# Fitting a nanobody to a helical patch on a DUF3572 protein

The surface this nanobody covers is mostly helical, a stretch of hydrophobic side chains interspersed with polar and charged ones. It belongs to a DUF3572 domain-containing protein from Hyphomicrobiales. All structures and binding effects here are computed, and none has been tested experimentally.

Target sequence: MALLRGKSSLTKQEAEMIGVAGLSYLASDPERIGRFLAVTGLGPENVRAAARDPSFLPALLDHLLANEKELVAFAEEMNLDPARVRTARDVLSPPVVL

Starting nanobody: QVQLQESGGGLVQAGGSLRLSCAASGHTSSLMLMGWFRQAPGKEREFVGAIYLEFDYLSYADSVKDRFTISRDNAKNTVYLEMNNLKPEDTAVYYCAALSKSFKGNLSLDNFNYWGQGTQVTVSS

Modelled complex:
Amino acid sequence: MALLRGKSSLTKQEAEMIGVAGLSYLASDPERIGRFLAVTGLGPENVRAAARDPSFLPALLDHLLANEKELVAFAEEMNLDPARVRTARDVLSPPVVL
Amino acid sequence: QVQLQESGGGLVQAGGSLRLSCAASGHTSSLMLMGWFRQAPGKEREFVGAIYLEFDYLSYADSVKDRFTISRDNAKNTVYLEMNNLKPEDTAVYYCAALSKSFKGNLSLDNFNYWGQGTQVTVSS
Repeated sequence: MALLRGKSSLTKQEAEMIGVAGLSYLASDPERIGRFLAVTGLGPENVRAAARDPSFLPALLDHLLANEKELVAFAEEMNLDPARVRTARDVLSPPVVL
Repeated sequence: QVQLQESGGGLVQAGGSLRLSCAASGHTSSLMLMGWFRQAPGKEREFVGAIYLEFDYLSYADSVKDRFTISRDNAKNTVYLEMNNLKPEDTAVYYCAALSKSFKGNLSLDNFNYWGQGTQVTVSS
């Protein structure tokens, strides 16, 4: 558990863990991951290189945050408060450019 | 279910380099990430860096950024920590750790599922 630090209580590393959980959630369903890849212009073969870019996880979280039904489903599957997903996105800024 | 074994620790002069390995065995397809922590005598264990296995996302602590590099060999289920320009303050026991895809607890640095036994790194001036 991260110690409380200012407003969010999330460290950068904890925010990254939430982002990776989001990636796992999307990757579990070909239609989910396909929509994310299509929006970003990535092919499956490019994701490893794109994942090294610090903008990748913020983009993924923006994708989840853009659809409240999907956000809630992700948060429930991962036993997370949806507000922590928004906090994680803010910790990891800036916006995605892929 | 998953076992982690570190190797490659030892004594090295300041400014030198060392490569640690962490071999994973067992149900390794269940892992989401593997990473490195370290603990110096009398100090709390601290995060060093991690690789998120599905897409090779890399994360590093600010104190080692640009000096340490994490890579992996999927064929051998092995993650490496290449440590360059080592300093005496890098002296610590280095632990490999891993987190399962099916993890159900709070996502935090305190909640890794699997830990190795550690390997000593000593940097002398």

Residues are numbered sequentially along each chain, not by an antibody scheme. Each design makes one replacement in the working design, initially the starting nanobody, and is compared with it. Only predicted improvements carry forward.

## 1. What does Glu54 to Asp do in CDR2?

Result: The replacement is predicted to be tolerated. Glu54 only grazes target Ser24, Ala27 and Arg48. The shorter Asp makes a backbone hydrogen bond with Arg48, but brings no overall gain.

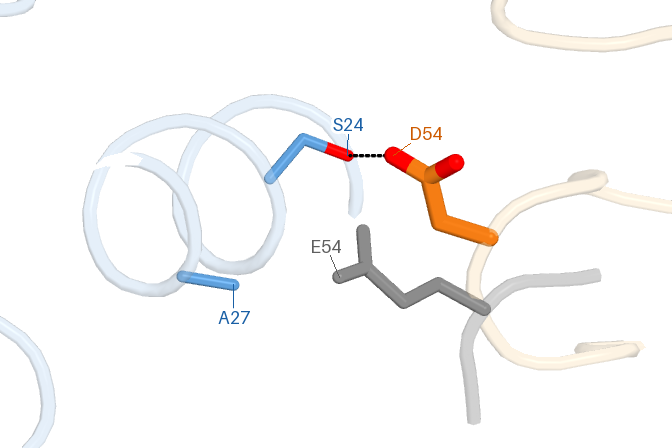
Glu54 to Asp, with the old side chain gray, the new one orange and target Ser24 and Ala27 blue. The close-ups each come from a single predicted structure, whose polar contacts are dashed; the description keeps to bonds found in a majority of the models.

## 2. How does Tyr57 to Asn fare in CDR2?

Result: This design is predicted to bind worse. Tyr57 hydrogen-bonds to target Glu16 and rests against Glu16, Ala51 and Leu57. Asn offers a hydrogen bond to the Ala51 backbone instead, apparently too little to compensate for the ring's packing.

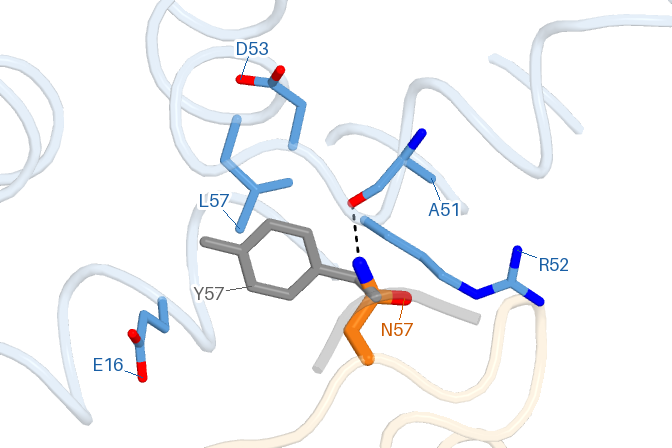
Tyr57 to Asn, with target Glu16, Ala51 and Leu57.

## 3. What about Tyr57 to Phe?

Result: The predicted effect is neutral. Phe gives up the hydrogen bond to target Glu16 but lies against Val20, Ala51 and Leu57. This suggests that the ring matters more than its hydroxyl.

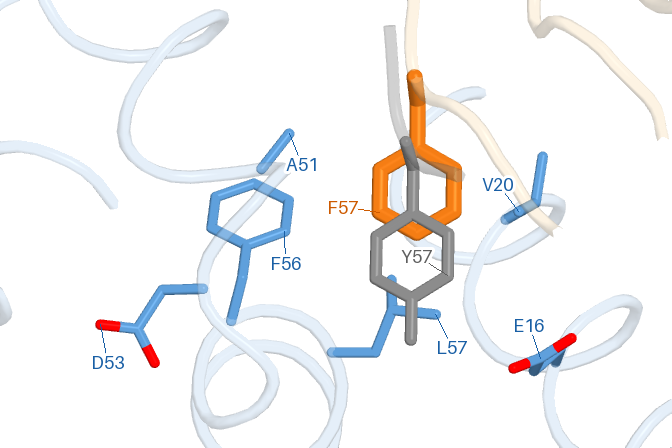
Tyr57 to Phe, with target Glu16, Val20, Ala51 and Leu57.

## 4. What follows from Tyr52 to Trp in CDR2?

Result: Predicted binding is about the same. The larger ring keeps the contact with target Val20 and reaches Met17, while binder Phe55 picks up target Ser24. More contact does not automatically make a better design.

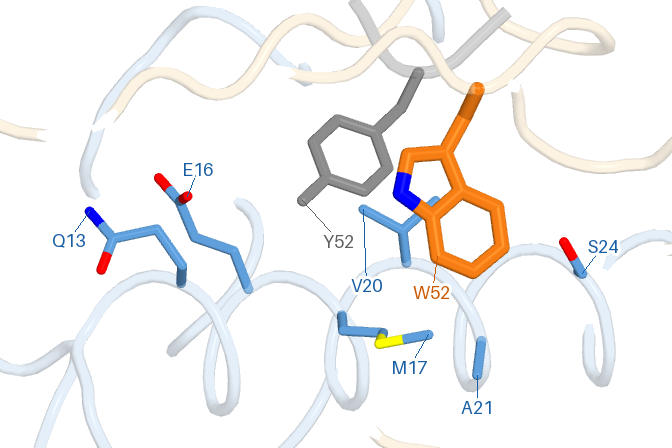
Tyr52 to Trp, with target Met17, Val20 and Ser24.

## 5. Does Phe55 to Met in CDR2 matter?

Result: The predicted effect is negative. Both side chains meet target Leu23 and Val47, so the contacts alone do not explain it. A rigid, flat ring may fit this hydrophobic spot better than a flexible chain.

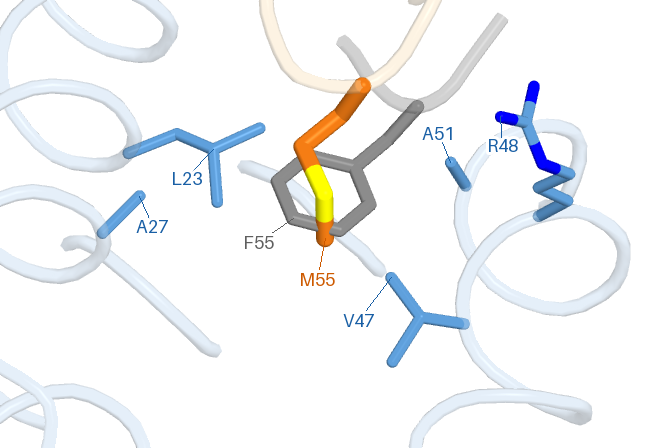
Phe55 to Met, with target Leu23 and Val47.

## 6. What does Leu109 to Gln do in CDR3?

Result: It is predicted to be damaging. Leu109 sits against target Gln13, whereas the new Gln only brushes Gln13 and Met17. Even a polar target residue has carbon atoms to cover, and leucine probably covers them better.

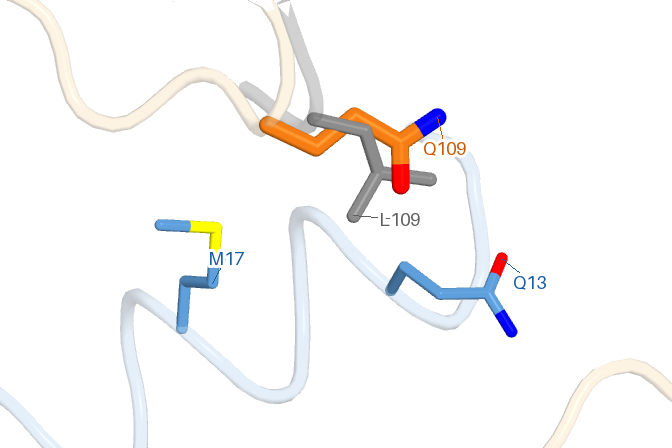
Leu109 to Gln, with target Gln13 and Met17.

## 7. How does Tyr52 to Lys fare?

Result: The nanobody is predicted to bind far worse. The complex cannot be modeled reliably, leaving no new contacts to interpret. Tyr52 lies on target Val20, and burying a charge against that nonpolar side chain is plausibly costly.

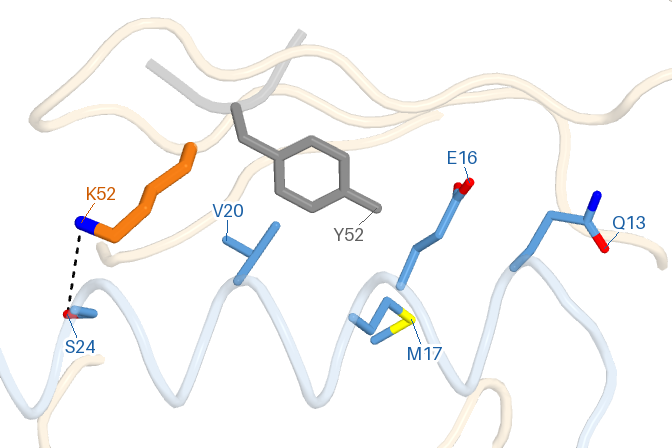
Tyr52 to Lys, with target Met17 and Val20.

## 8. What happens with Asp56 to Glu in CDR2?

Result: The replacement is predicted to be tolerated. Asp56 forms a salt bridge with target Arg48. The longer Glu leans on Arg48 and pairs with Arg52 instead, seemingly an even trade.

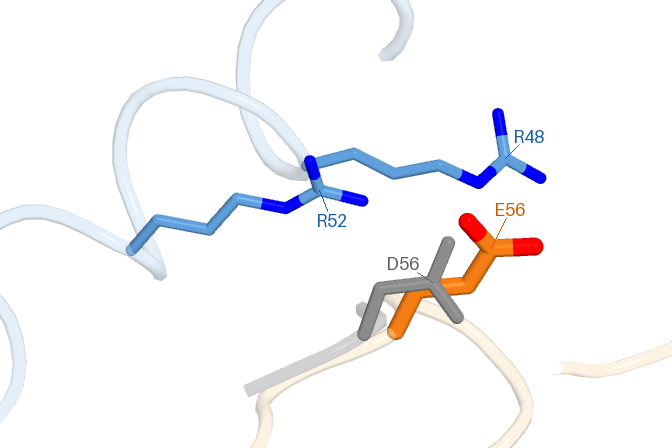
Asp56 to Glu, with target Arg48 and Arg52.

## 9. Does Ser59 to His in CDR2 matter?

Result: The predicted effect is strongly negative. Ser59 hydrogen-bonds to target Glu16, while the His design has no dependable placement on the target. The ring may be too bulky for a site that suits a small hydroxyl.

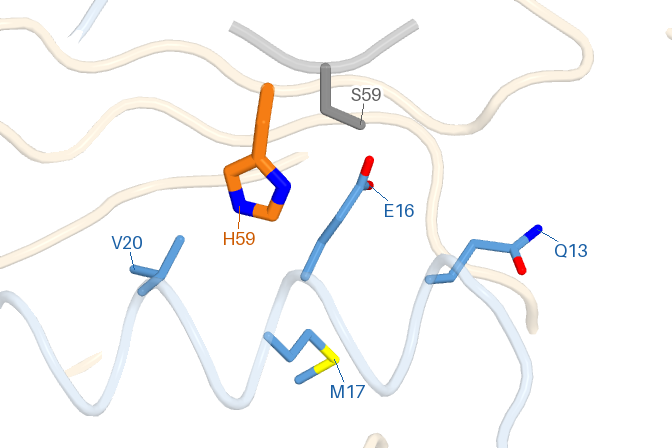
Ser59 to His, with target Gln13, Glu16 and Met17.

## 10. What follows from Leu107 to Ser in CDR3?

Result: This is predicted to be very damaging. Leu107 nestles among target Met17, Ile18 and Leu80, and with Ser no convincing complex emerges. A small polar side chain probably cannot cover this hydrophobic cluster.

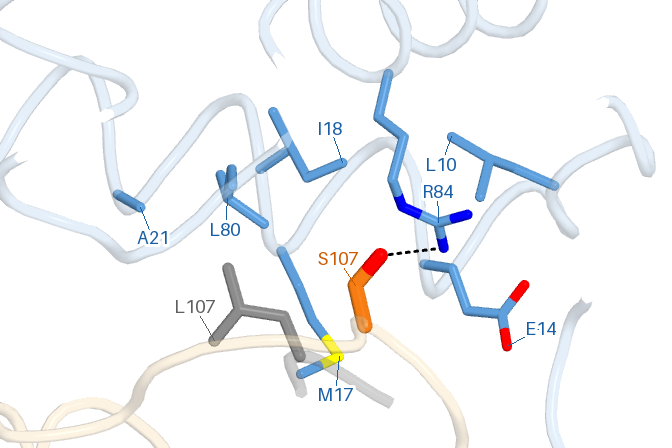
Leu107 to Ser, with target Met17, Ile18 and Leu80.

## 11. What does Phe112 to Tyr do in CDR3?

Result: Predicted binding hardly changes. Phe112 just skims target Met17, and Tyr makes no lasting contact, so there appears to be little at stake in adding the hydroxyl.

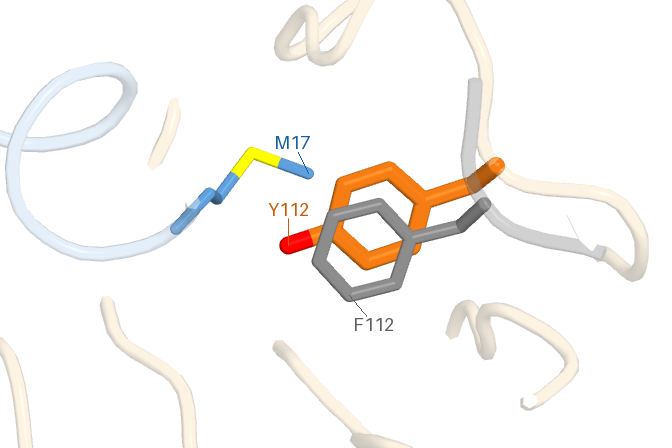
Phe112 to Tyr, with target Met17.

## 12. How does Tyr57 to Arg fare?

Result: This design is predicted to bind worse. Arg forms a salt bridge with target Glu16, hydrogen-bonds to the backbones of Ala51 and Asp53, and still touches Leu57. Binder Phe55 also gains contact with target Ala51. However, the tyrosine's packing against Glu16 and Ala51 is gone. As with Asn, polar bonds seem a poor substitute for an aromatic ring here.

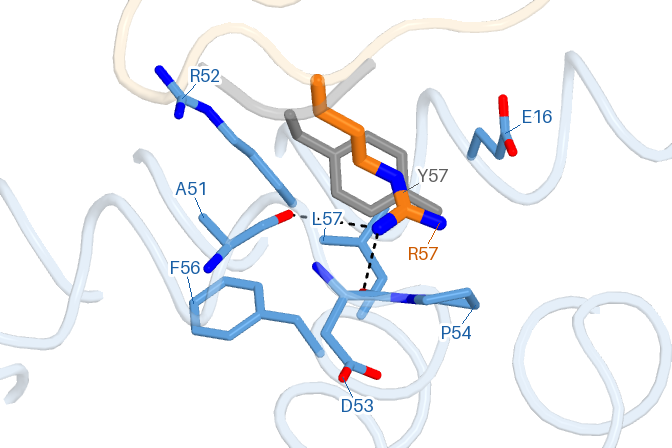
Tyr57 to Arg, with target Glu16, Ala51, Asp53 and Leu57.

## 13. Does Asp110 to Glu in CDR3 matter?

Result: The predicted effect is neutral. Neither residue engages the target consistently, and the charge is preserved. The working design is still the starting nanobody.

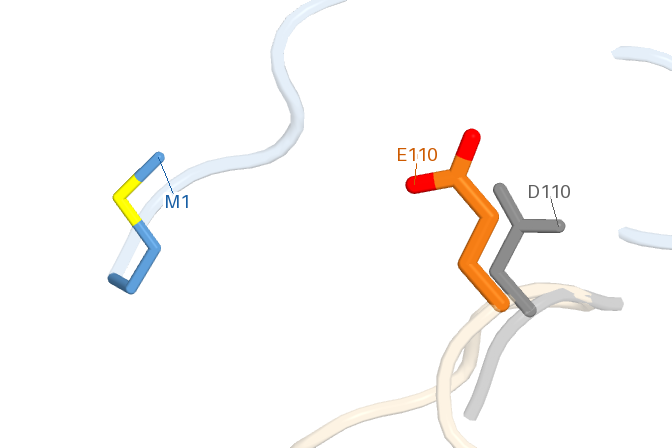
Asp110 to Glu, with target Met1.

## 14. What happens with Tyr52 to Gly?

Result: The replacement is predicted to be advantageous and enters the working design. Gly scarcely reaches target Val20, where the ring rested, but other residues gain: binder Met32 now meets target Ala21 and Ser24, and binder Glu54 meets target Leu23.

Removing the side chain may let the neighboring loops settle onto the target. That reading fits Trp, which keeps the bulk and brings no benefit, and Lys, which combines a long chain with a charge.

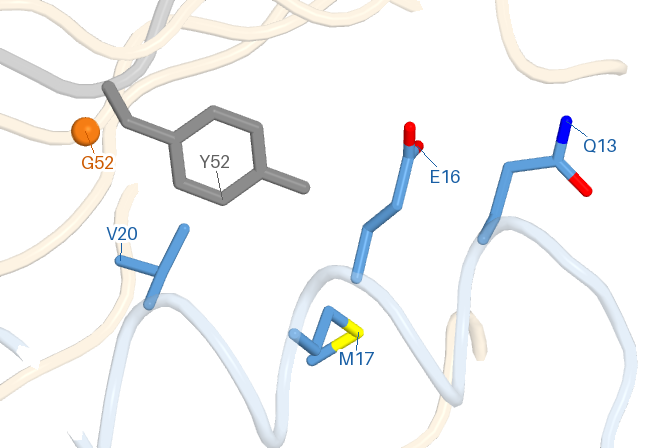
Tyr52 to Gly, with target Met17 and Val20.

## 15. What does Phe55 to Gln do?

Result: The predicted effect is negative, so Phe stays. Gln retains contact with target Leu23 and Val47 and adds a hydrogen bond to the Arg48 backbone. Since Met also falls short, this site seems to prefer an aromatic face to a flexible chain, polar or not.

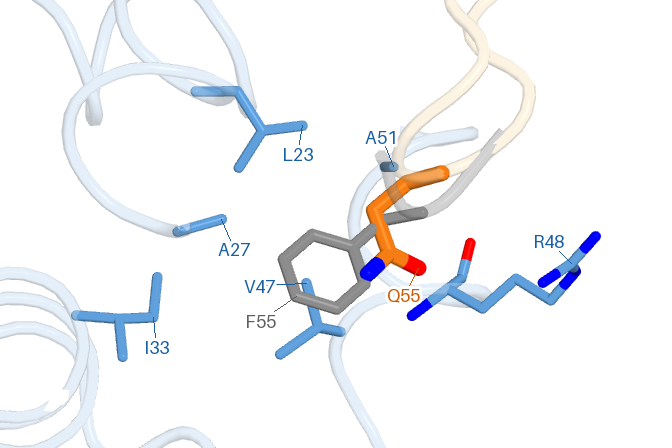
Phe55 to Gln, with target Leu23, Val47 and Arg48.

## 16. How does Leu107 to Tyr fare?

Result: This design is predicted to bind better and becomes the working design. Tyr keeps leucine's contacts with target Met17, Ile18 and Leu80, extends to Ala21 and hydrogen-bonds to the Met78 backbone. Elsewhere, binder Glu54 loses touch with target Leu23.

Tyrosine probably helps by covering more of the hydrophobic cluster while placing a polar tip at its edge, though this design does not separate the two effects.

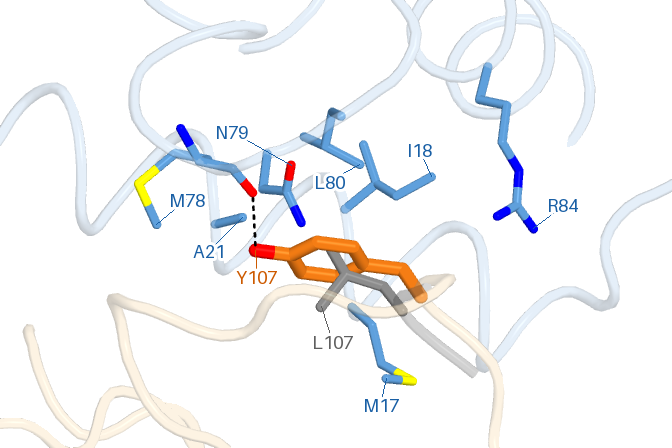
Leu107 to Tyr, with target Met17, Ile18, Ala21, Met78 and Leu80.

## 17. What follows from Tyr107 to Lys?

Result: It is predicted to be highly damaging, so Tyr stays. Lys holds none of the tyrosine's contacts and finds no stable ones of its own. Binder Met32 also parts from target Met78, and binder Lys104 loses its backbone hydrogen bond with target Asn79. A charge facing the hydrophobic cluster appears to unsettle the surrounding interface.

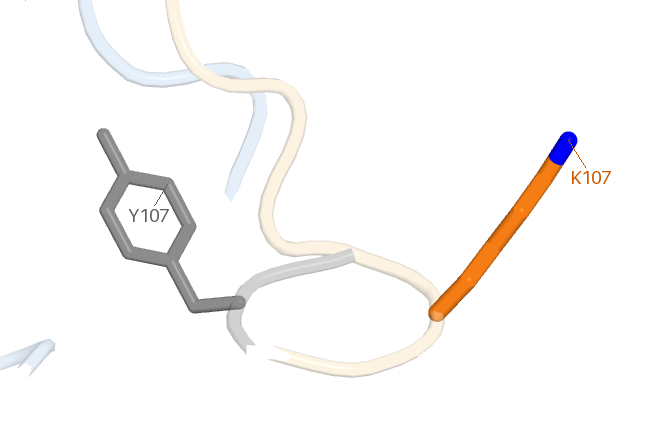
Tyr107 to Lys, with the old binder laid onto the new pose and no target residue near enough to draw.

## The best design

The best design carries Tyr52 to Gly and Leu107 to Tyr. It is predicted to bind far better than the starting nanobody, with moderate confidence in the modeled interface.

Final nanobody: QVQLQESGGGLVQAGGSLRLSCAASGHTSSLMLMGWFRQAPGKEREFVGAIGLEFDYLSYADSVKDRFTISRDNAKNTVYLEMNNLKPEDTAVYYCAALSKSFKGNYSLDNFNYWGQGTQVTVSS

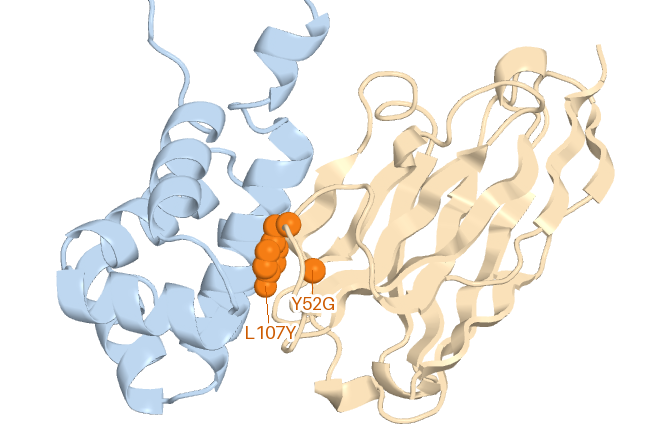
The whole final complex, with the target pale blue, the binder pale orange and side chains that differ from the start as orange spheres.

## What this target wants from a binder

The predictions favor aromatic side chains at three binder positions. Tyr107 covers the target cluster of Met17, Ile18, Ala21 and Leu80. Phe55 lies on target Leu23 and Val47, and either Tyr or Phe at position 57 covers target Ala51 and Leu57.

Between these anchors, the predictions favor small residues: Gly at binder position 52, apparently to make room, and Ser at 59 to hydrogen-bond with target Glu16. Leu is preferred over Gln at binder position 109, against target Gln13. Either Asp or Glu at 56 can pair with a nearby target arginine, and conservative replacements at 54, 110 and 112 make little difference.

The replacements to avoid most are Lys at binder position 52 or 107, Ser at 107 and His at 59. Giving up the rings at 55 and 57 is also predicted to weaken binding, even when the exchange brings a new hydrogen bond or salt bridge.